# Reading an antibody interface: substitutions against a PTS transporter subunit

The target is the PTS glucose/sucrose transporter subunit IIB from Actinomycetes, or possibly one domain of it, and the binder is an antibody Fv.

Target sequence: MTTAQPAPPYPGDKYQATAAVLRDLLGGSGNITALEHCVTRLRLSLTERSLVNDTALRDHPAVLGVLERDTFQIIVGPAAVAPLTAALRHLLGPDADS

Starting design: VH: QVQLQESGPGLVKPSETLSLTCTVSGFSISGEDWHWVRQAPGKGLEWLGVIVDDGESFYNTPFTSRLTISVDTSKNQFSLKLSSVTAADTAVYYCARSGSTYLDHWGQGTLVTVSS VL: EIVLTQSPDFQSVTPKEKVTITCRASQSVGNSLHWYQQKPDQSPKLLIKHATQSVSGIPSRFSGSGSGTDFTLTINSLEAEDAATYYCQQTYSESMTFGQGTKLEIK

Modelled complex:
Amino acid sequence: MTTAQPAPPYPGDKYQATAAVLRDLLGGSGNITALEHCVTRLRLSLTERSLVNDTALRDHPAVLGVLERDTFQIIVGPAAVAPLTAALRHLLGPDADS
Amino acid sequence: QVQLQESGPGLVKPSETLSLTCTVSGFSISGEDWHWVRQAPGKGLEWLGVIVDDGESFYNTPFTSRLTISVDTSKNQFSLKLSSVTAADTAVYYCARSGSTYLDHWGQGTLVTVSS
Amino acid sequence: EIVLTQSPDFQSVTPKEKVTITCRASQSVGNSLHWYQQKPDQSPKLLIKHATQSVSGIPSRFSGSGSGTDFTLTINSLEAEDAATYYCQQTYSESMTFGQGTKLEIK
Repeated sequence: MTTAQPAPPYPGDKYQATAAVLRDLLGGSGNITALEHCVTRLRLSLTERSLVNDTALRDHPAVLGVLERDTFQIIVGPAAVAPLTAALRHLLGPDADS
Repeated sequence: QVQLQESGPGLVKPSETLSLTCTVSGFSISGEDWHWVRQAPGKGLEWLGVIVDDGESFYNTPFTSRLTISVDTSKNQFSLKLSSVTAADTAVYYCARSGSTYLDHWGQGTLVTVSS
Repeated sequence: EIVLTQSPDFQSVTPKEKVTITCRASQSVGNSLHWYQQKPDQSPKLLIKHATQSVSGIPSRFSGSGSGTDFTLTINSLEAEDAATYYCQQTYSESMTFGQGTKLEIK
């Protein structure tokens, strides 16, 4: 027996939950204008850097480090980066530039 | 302009270590990921590994015991060492850059022959 | 390991024809699939990123489609300089892989 509920947003509940926390720590969906990833890192463009909760972000178990170069970058490791990016894109919707 | 140039010996004896350097010009090595890819004569492309901005390296599974990729930020260079080579390691070796995951800049490639 | 299987291995083609090359992944790679062109004695060159996205400086006759496991590179009006070997690459897993290549020759 199946119940009517939204399809899970993506590749596992763990990555969906982590993506939601990271989105909030980054100042919410409206603060994120582009999302891509590298081998180990999320690469984000942010509208307002000051909306980032730096302490909570760096303390999050999924966050191995933060780098600020041309973009805001979060190191999450090579196994997590692709599924976490997919989960985050799902939460942000089609307007996020990738 | 970002340019990548491989350098190193073109001939290596079996059982020895193949050692190559990629010199990056026109761009700082920091902030990007740096890859080695090879192509045996007449064959396809084979990804060897990557060194990421924080200095960690990740290798294709068959190479984990023999491959080392390292970076020298002061020289804007990264390097490959492949130990215990055999004739099967004869290939053109490319260095390449990724700012995302795709390889958007490639060196010209250098042929390394493993022969007695 | 994610295996990418290209089809065909080889194709002899006539200029101005539409050419399609396929790449099938052994498991879903989302849109983390990229296409490269390699002309004889040259380094590979990026053609298409993220399955469908154009790359600056690449002629508009090159396009990509697909997601998940089934991907296609299309050359809409083949030119003689398009004689080359074409590779797909997945970057979804931590161990990136290339397809075996598709060689196009001009009749």

The starting design sits over a target loop holding Cys38, Val39 and Thr40. Nearby strands present His37, Leu67 and the positively charged Arg41, Arg43 and Arg69, while Pro78 lies in another loop and Ala82 in a helix.

Binder residues are marked VH or VL, and numbering runs sequentially along each chain. All structures and binding effects here are computed rather than measured, so they may be mistaken.

## Trial 1

VH Asp33, in CDR-H1, forms a salt bridge with target Arg41, rests against Val39 and hydrogen-bonds to its backbone. What does asparagine in place of Asp33 do?

Prediction: The variant is a poorer predicted binder, with no reliable placement on the target. Asparagine is similar in size but neutral, so the missing charge probably matters.

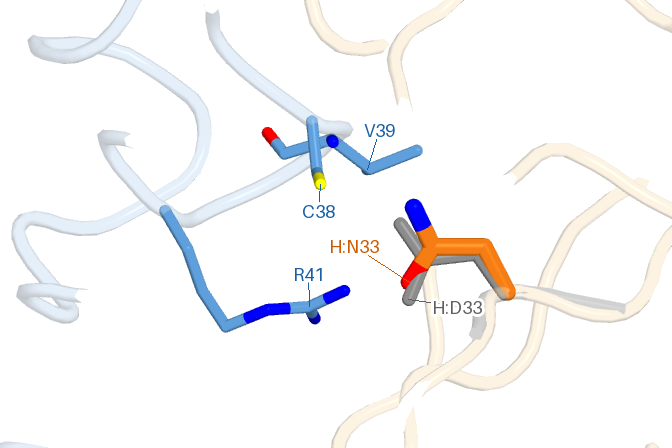
VH Asp33 (gray) and the new asparagine (orange), laid onto the earlier pose, with target Cys38, Val39 and Arg41 (blue). Each close-up shows one of several predicted models, with close polar atoms joined by dashes; a bond that most other predictions lack is treated as absent in the text.

## Trial 2

VH Ser98, in CDR-H3, has no consistent contact with the target. Does alanine in place of Ser98 matter?

Prediction: Predicted binding is about the same. Alanine also stays clear of the target, and although VH Glu32 gains a salt bridge to target Arg43, the substitution is not kept.

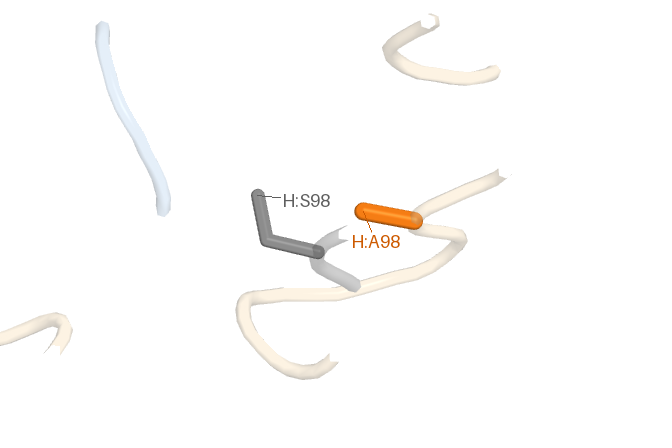
Alanine in place of VH Ser98, with no target residue near enough to draw.

## Trial 3

VH Val52, in CDR-H2, lies against target Val39. How does isoleucine in place of Val52 fare?

Prediction: This is a predicted loss, and the binding mode becomes uncertain. Isoleucine adds just one carbon, which suggests that room here is limited.

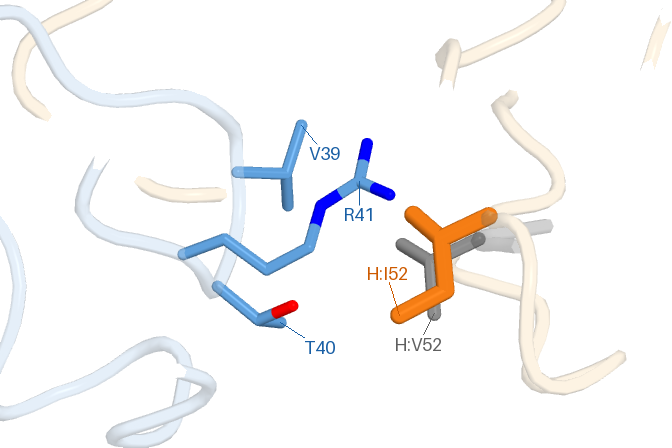
Isoleucine in place of VH Val52, with target Val39, Thr40 and Arg41.

## Trial 4

VH Ser100, in CDR-H3, hydrogen-bonds to the backbone of target His37. What happens with glycine in place of Ser100?

Prediction: The two designs are roughly level by the score, so serine stays. Glycine only grazes target Glu36, His37 and Cys38, while VH Glu32 pairs with target Arg43 and VH Val52 reaches target Thr40. The serine's hydrogen bond seems dispensable.

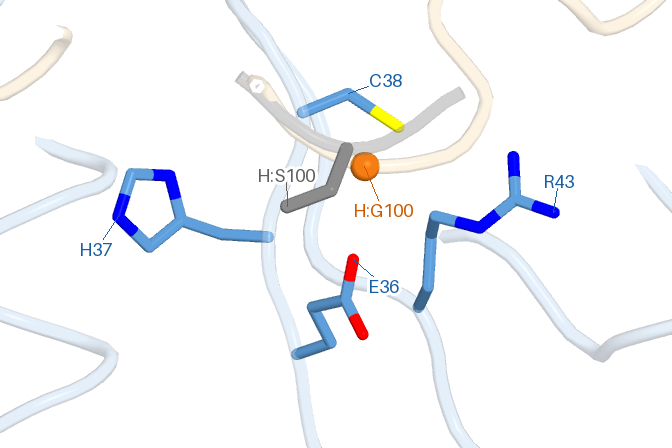
Glycine in place of VH Ser100, with target Glu36, His37, Cys38 and Arg43.

## Trial 5

VH Asp33 engages target Val39 and Arg41, and VL Tyr92, in CDR-L3, leans on target Ala82. What follows from glycine in place of Asp33 together with isoleucine in place of Tyr92?

Prediction: Predicted binding is weaker, and no dependable pose emerges. Losing the carboxylate, the aromatic ring or both could be responsible.

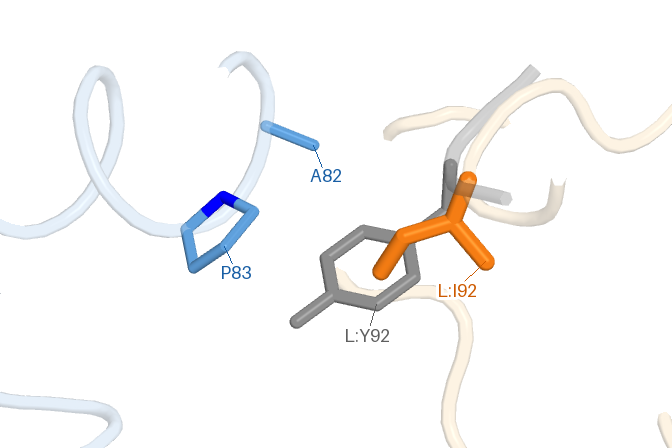
Isoleucine in place of VL Tyr92, laid onto the earlier pose, with target Ala82 and Pro83.

## Trial 6

VH Ser100 offers a small polar side chain to the backbone of target His37. What about isoleucine in place of Ser100?

Prediction: There is little predicted change, and serine is retained. Isoleucine settles against target Arg43, so this position appears to accept quite different side chains.

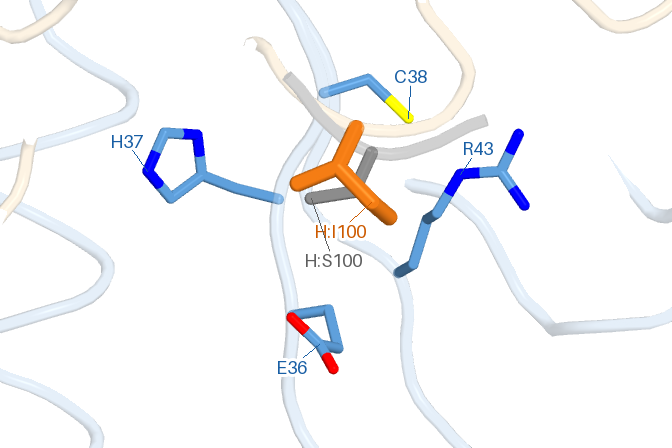
Isoleucine in place of VH Ser100, with target Glu36, His37, Cys38 and Arg43.

## Trial 7

VH Asp33 links the backbone of target Val39 with the charge of Arg41. How does the longer, neutral glutamine in place of Asp33 compare?

Prediction: It is inferior by the score and cannot be placed with confidence. An amide can hydrogen-bond, but it probably reproduces neither aspartate's charge pairing nor its fit.

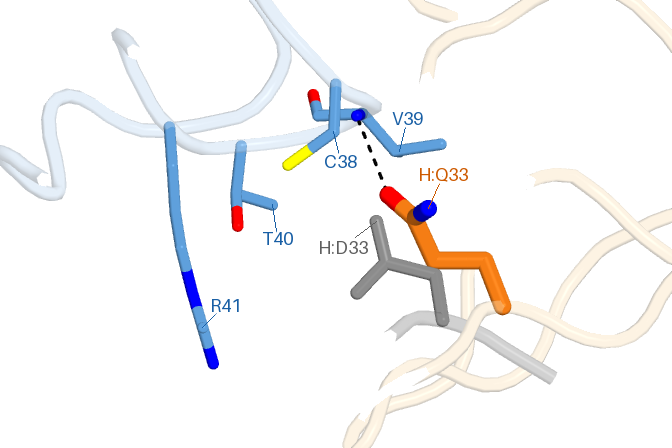
Glutamine in place of VH Asp33, with target Cys38, Val39, Thr40 and Arg41.

## Trial 8

VL Asn31, in CDR-L1, just brushes target Arg89. Does glutamine in place of Asn31 make a difference?

Prediction: Predicted binding hardly moves, and asparagine stays. Glutamine finds no lasting contact. The salt bridge between VH Glu32 and target Arg43 appears again, still without evident benefit.

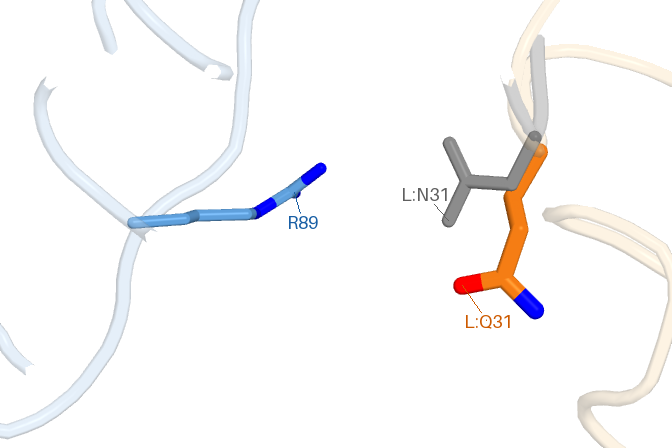
Glutamine in place of VL Asn31, with target Arg89.

## Trial 9

VH His35, in CDR-H1, lightly touches target Val39, and VH Thr101, in CDR-H3, sits against target His37 and Cys38. What comes of alanine in place of His35 with tyrosine in place of Thr101?

Prediction: The pair gives a predicted loss and an uncertain pose. Tyrosine may crowd the target loop, or alanine may leave a gap, but the effects cannot be separated.

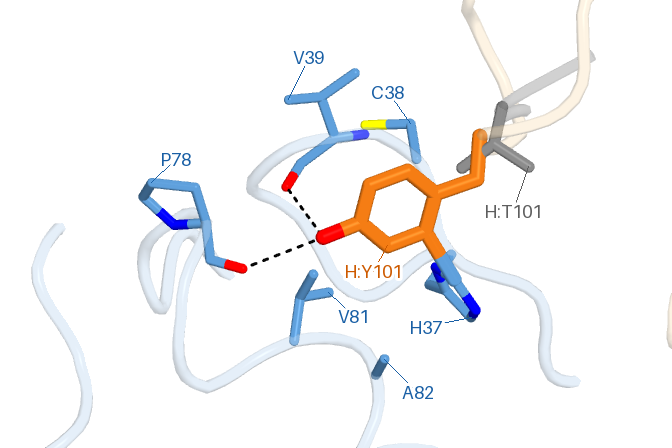
Tyrosine in place of VH Thr101, with target residues including His37, Cys38 and Val39.

## Trial 10

VH Asp53, in CDR-H2, contacts target Leu67 and forms a salt bridge with Arg69. How does tryptophan in place of Asp53 do?

Prediction: It makes a poorer predicted binder whose placement is unresolved. A bulky, uncharged ring probably suits the arginine less well than a carboxylate does. The starting design remains the best design so far.

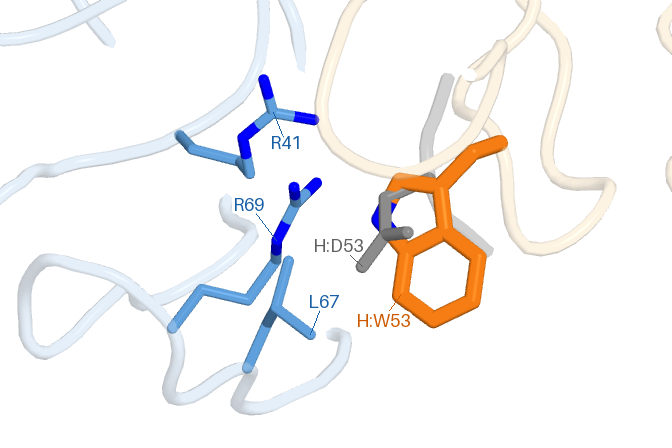
Tryptophan in place of VH Asp53, with target Arg41, Leu67 and Arg69.

## Trial 11

In CDR-H2, VH Val52 touches target Val39, while VH Glu56 has no stable contact. What results from threonine in place of Val52 and isoleucine in place of Glu56?

Prediction: The predicted gain is large, and both substitutions are carried forward. The pose shifts, setting VH Thr52 against target Thr40, Arg41 and Ile75, and VH Ile56 against Ile75 too. VH Asp33 gains hydrogen bonds to the side chain and backbone of target Thr40, and the VH Glu32 backbone bonds to target Arg41. In exchange, VH Ser100 loses its bond to target His37 and VL Glu94 leaves target Pro78.

Threonine may suit its partly polar surroundings without adding bulk, while isoleucine covers hydrophobic surface. Neither can be credited alone.

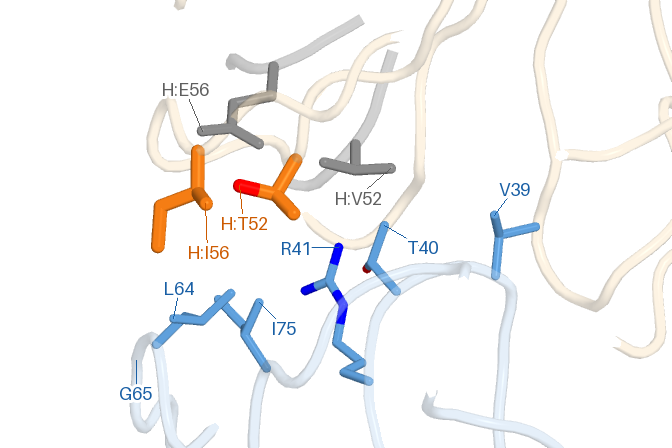
Threonine in place of VH Val52 and isoleucine in place of VH Glu56, with target residues including Thr40, Arg41, Leu64 and Ile75.

## Trial 12

VH Phe58, in CDR-H2, now spans target Thr40, Leu64, Ile75, Gly77 and Pro78, and VL Tyr92 covers target Pro9, Ala82 and Pro83. What about glutamine in place of Phe58 with serine in place of Tyr92?

Prediction: Predicted binding is far weaker than for the best design so far, with no trustworthy pose. Smaller polar side chains probably cover these largely nonpolar patches poorly, though each substitution's share is unknown.

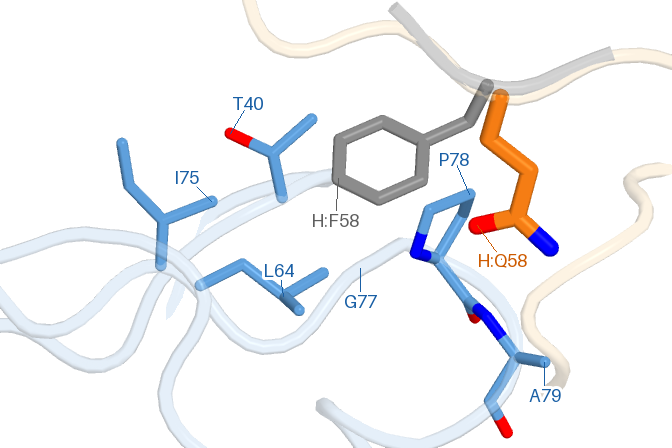
Glutamine in place of VH Phe58, laid onto the earlier pose, with target residues including Thr40, Leu64, Ile75 and Pro78.

## Trial 13

VL Ser93, in CDR-L3, skims target Ala79 and Pro83. What is the effect of glycine in place of Ser93?

Prediction: The variant is superior by the score and becomes the best design so far. Glycine only grazes target Pro78 and Ala79, but neighbouring VL Glu94 now rests on Ala79. A more flexible backbone may let the loop settle.

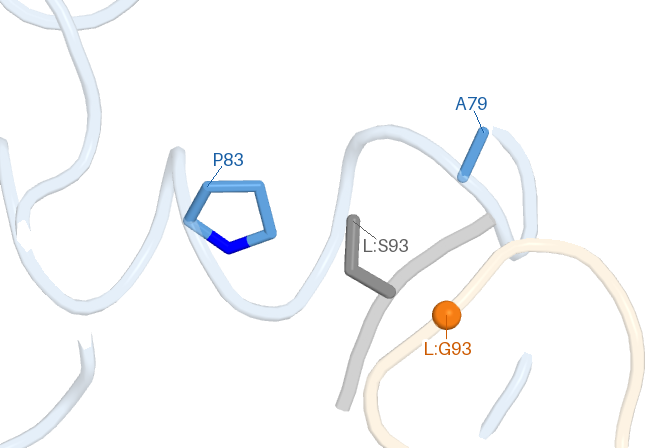
Glycine in place of VL Ser93, with target Ala79 and Pro83.

## Trial 14

VL Ser32, in CDR-L1, makes no persistent contact with the target. What does tyrosine in place of Ser32 do?

Prediction: It yields a better predicted binder and is carried forward. Tyrosine hydrogen-bonds to target His37 and lies against both His37 and Ala82, apparently spanning a gap that serine cannot.

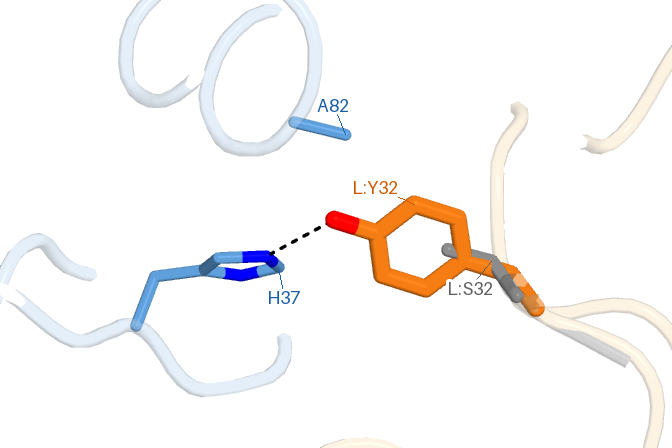
Tyrosine in place of VL Ser32, with target His37 and Ala82.

## Trial 15

VH Asp54, in CDR-H2, rests on target Leu67. How does serine in place of Asp54 compare?

Prediction: It is about even with the best design so far by the score, and is not adopted. Serine keeps the contact, and VH Ser100 gains a backbone-to-backbone hydrogen bond with target Val39. Charge seems unnecessary beside this leucine.

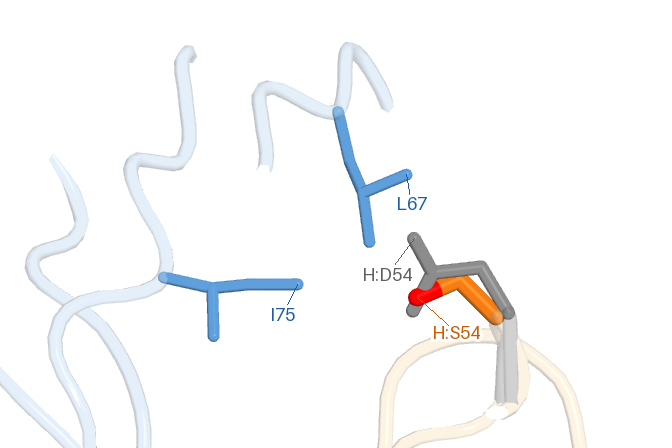
Serine in place of VH Asp54, with target Leu67 and Ile75.

## Trial 16

VH Asp33 now touches and hydrogen-bonds to target Thr40 while pairing with Arg41. What happens with glutamate in place of Asp33?

Prediction: The predicted loss is large. Glutamate keeps the salt bridge and the Thr40 hydrogen bond, contacts target Cys38 through Arg41, and bonds to the Val39 and Thr40 backbones. Elsewhere, however, VH Val50 loses target Thr40, VH Ile56 loses target Leu64, and VL Ser28 loses target Pro9. The longer side chain may secure its own contacts by displacing the wider interface.

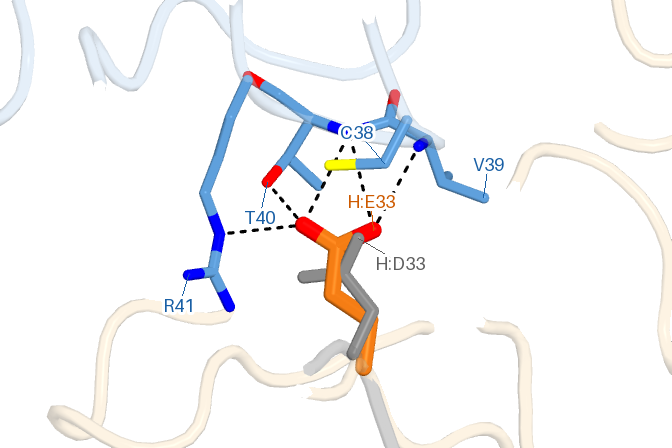
Glutamate in place of VH Asp33, with target Cys38, Val39, Thr40 and Arg41.

## Trial 17

VH Thr52 nestles among target Thr40, Arg41 and Ile75. How does leucine in place of Thr52 fare?

Prediction: The variant is a far poorer predicted binder. Leucine touches the same residues, and VH Asp33 and Ser100 gain hydrogen bonds to the target Val39 backbone, but VH Ile56 loses target Leu64. The contacts alone do not explain so large a drop. Excess bulk is plausible, as with isoleucine here, and the missing hydroxyl may contribute.

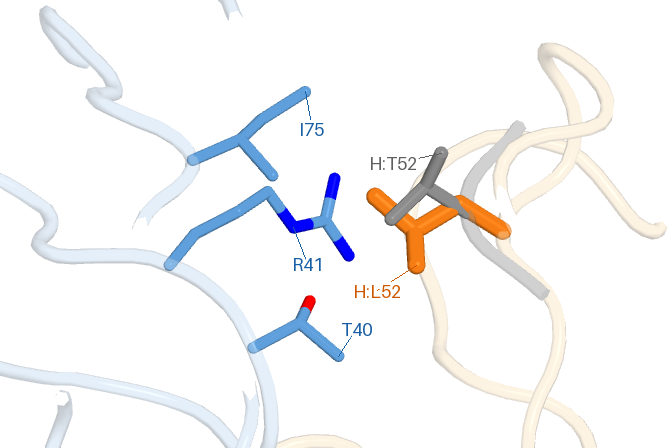
Leucine in place of VH Thr52, with target Thr40, Arg41 and Ile75.

## What this target wants from a binder

The best design overall comes from trial 14 and is a far better predicted binder than the start. It carries threonine in place of VH Val52, isoleucine in place of VH Glu56, tyrosine in place of VL Ser32 and glycine in place of VL Ser93.

Final design: VH: QVQLQESGPGLVKPSETLSLTCTVSGFSISGEDWHWVRQAPGKGLEWLGVITDDGISFYNTPFTSRLTISVDTSKNQFSLKLSSVTAADTAVYYCARSGSTYLDHWGQGTLVTVSS VL: EIVLTQSPDFQSVTPKEKVTITCRASQSVGNYLHWYQQKPDQSPKLLIKHATQSVSGIPSRFSGSGSGTDFTLTINSLEAEDAATYYCQQTYGESMTFGQGTKLEIK

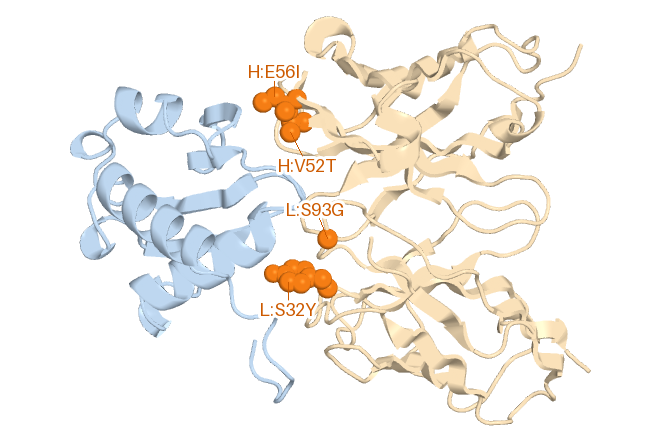
The final complex, with the target pale blue, the binder pale orange and side chains that differ from the start as orange spheres.

The predictions favor short acidic side chains facing the target's arginines: VH Asp33 with Arg41, and VH Asp53 with Arg41 and Arg69. At VH 33, both charge and length appear to matter, since asparagine, glutamine and glutamate all bring predicted losses.

Around target Thr40, Leu64 and Ile75, they favor compact VH Thr52 together with hydrophobic VH Ile56. The rings of VH Phe58 and VL Tyr92 look worth preserving, as do VH His35 and Thr101 beside target Val39, although none is tested alone. The light chain benefits from a tyrosine at VL 32 that reaches target His37 and Ala82, and from glycine at VL 93.

VH 54, 98 and 100 and VL 31 tolerate the substitutions tried, without clear gain. The changes to avoid are extra bulk at VH 52, tryptophan at VH 53, removing the VH 58 and VL 92 rings together, and lengthening or neutralizing VH Asp33.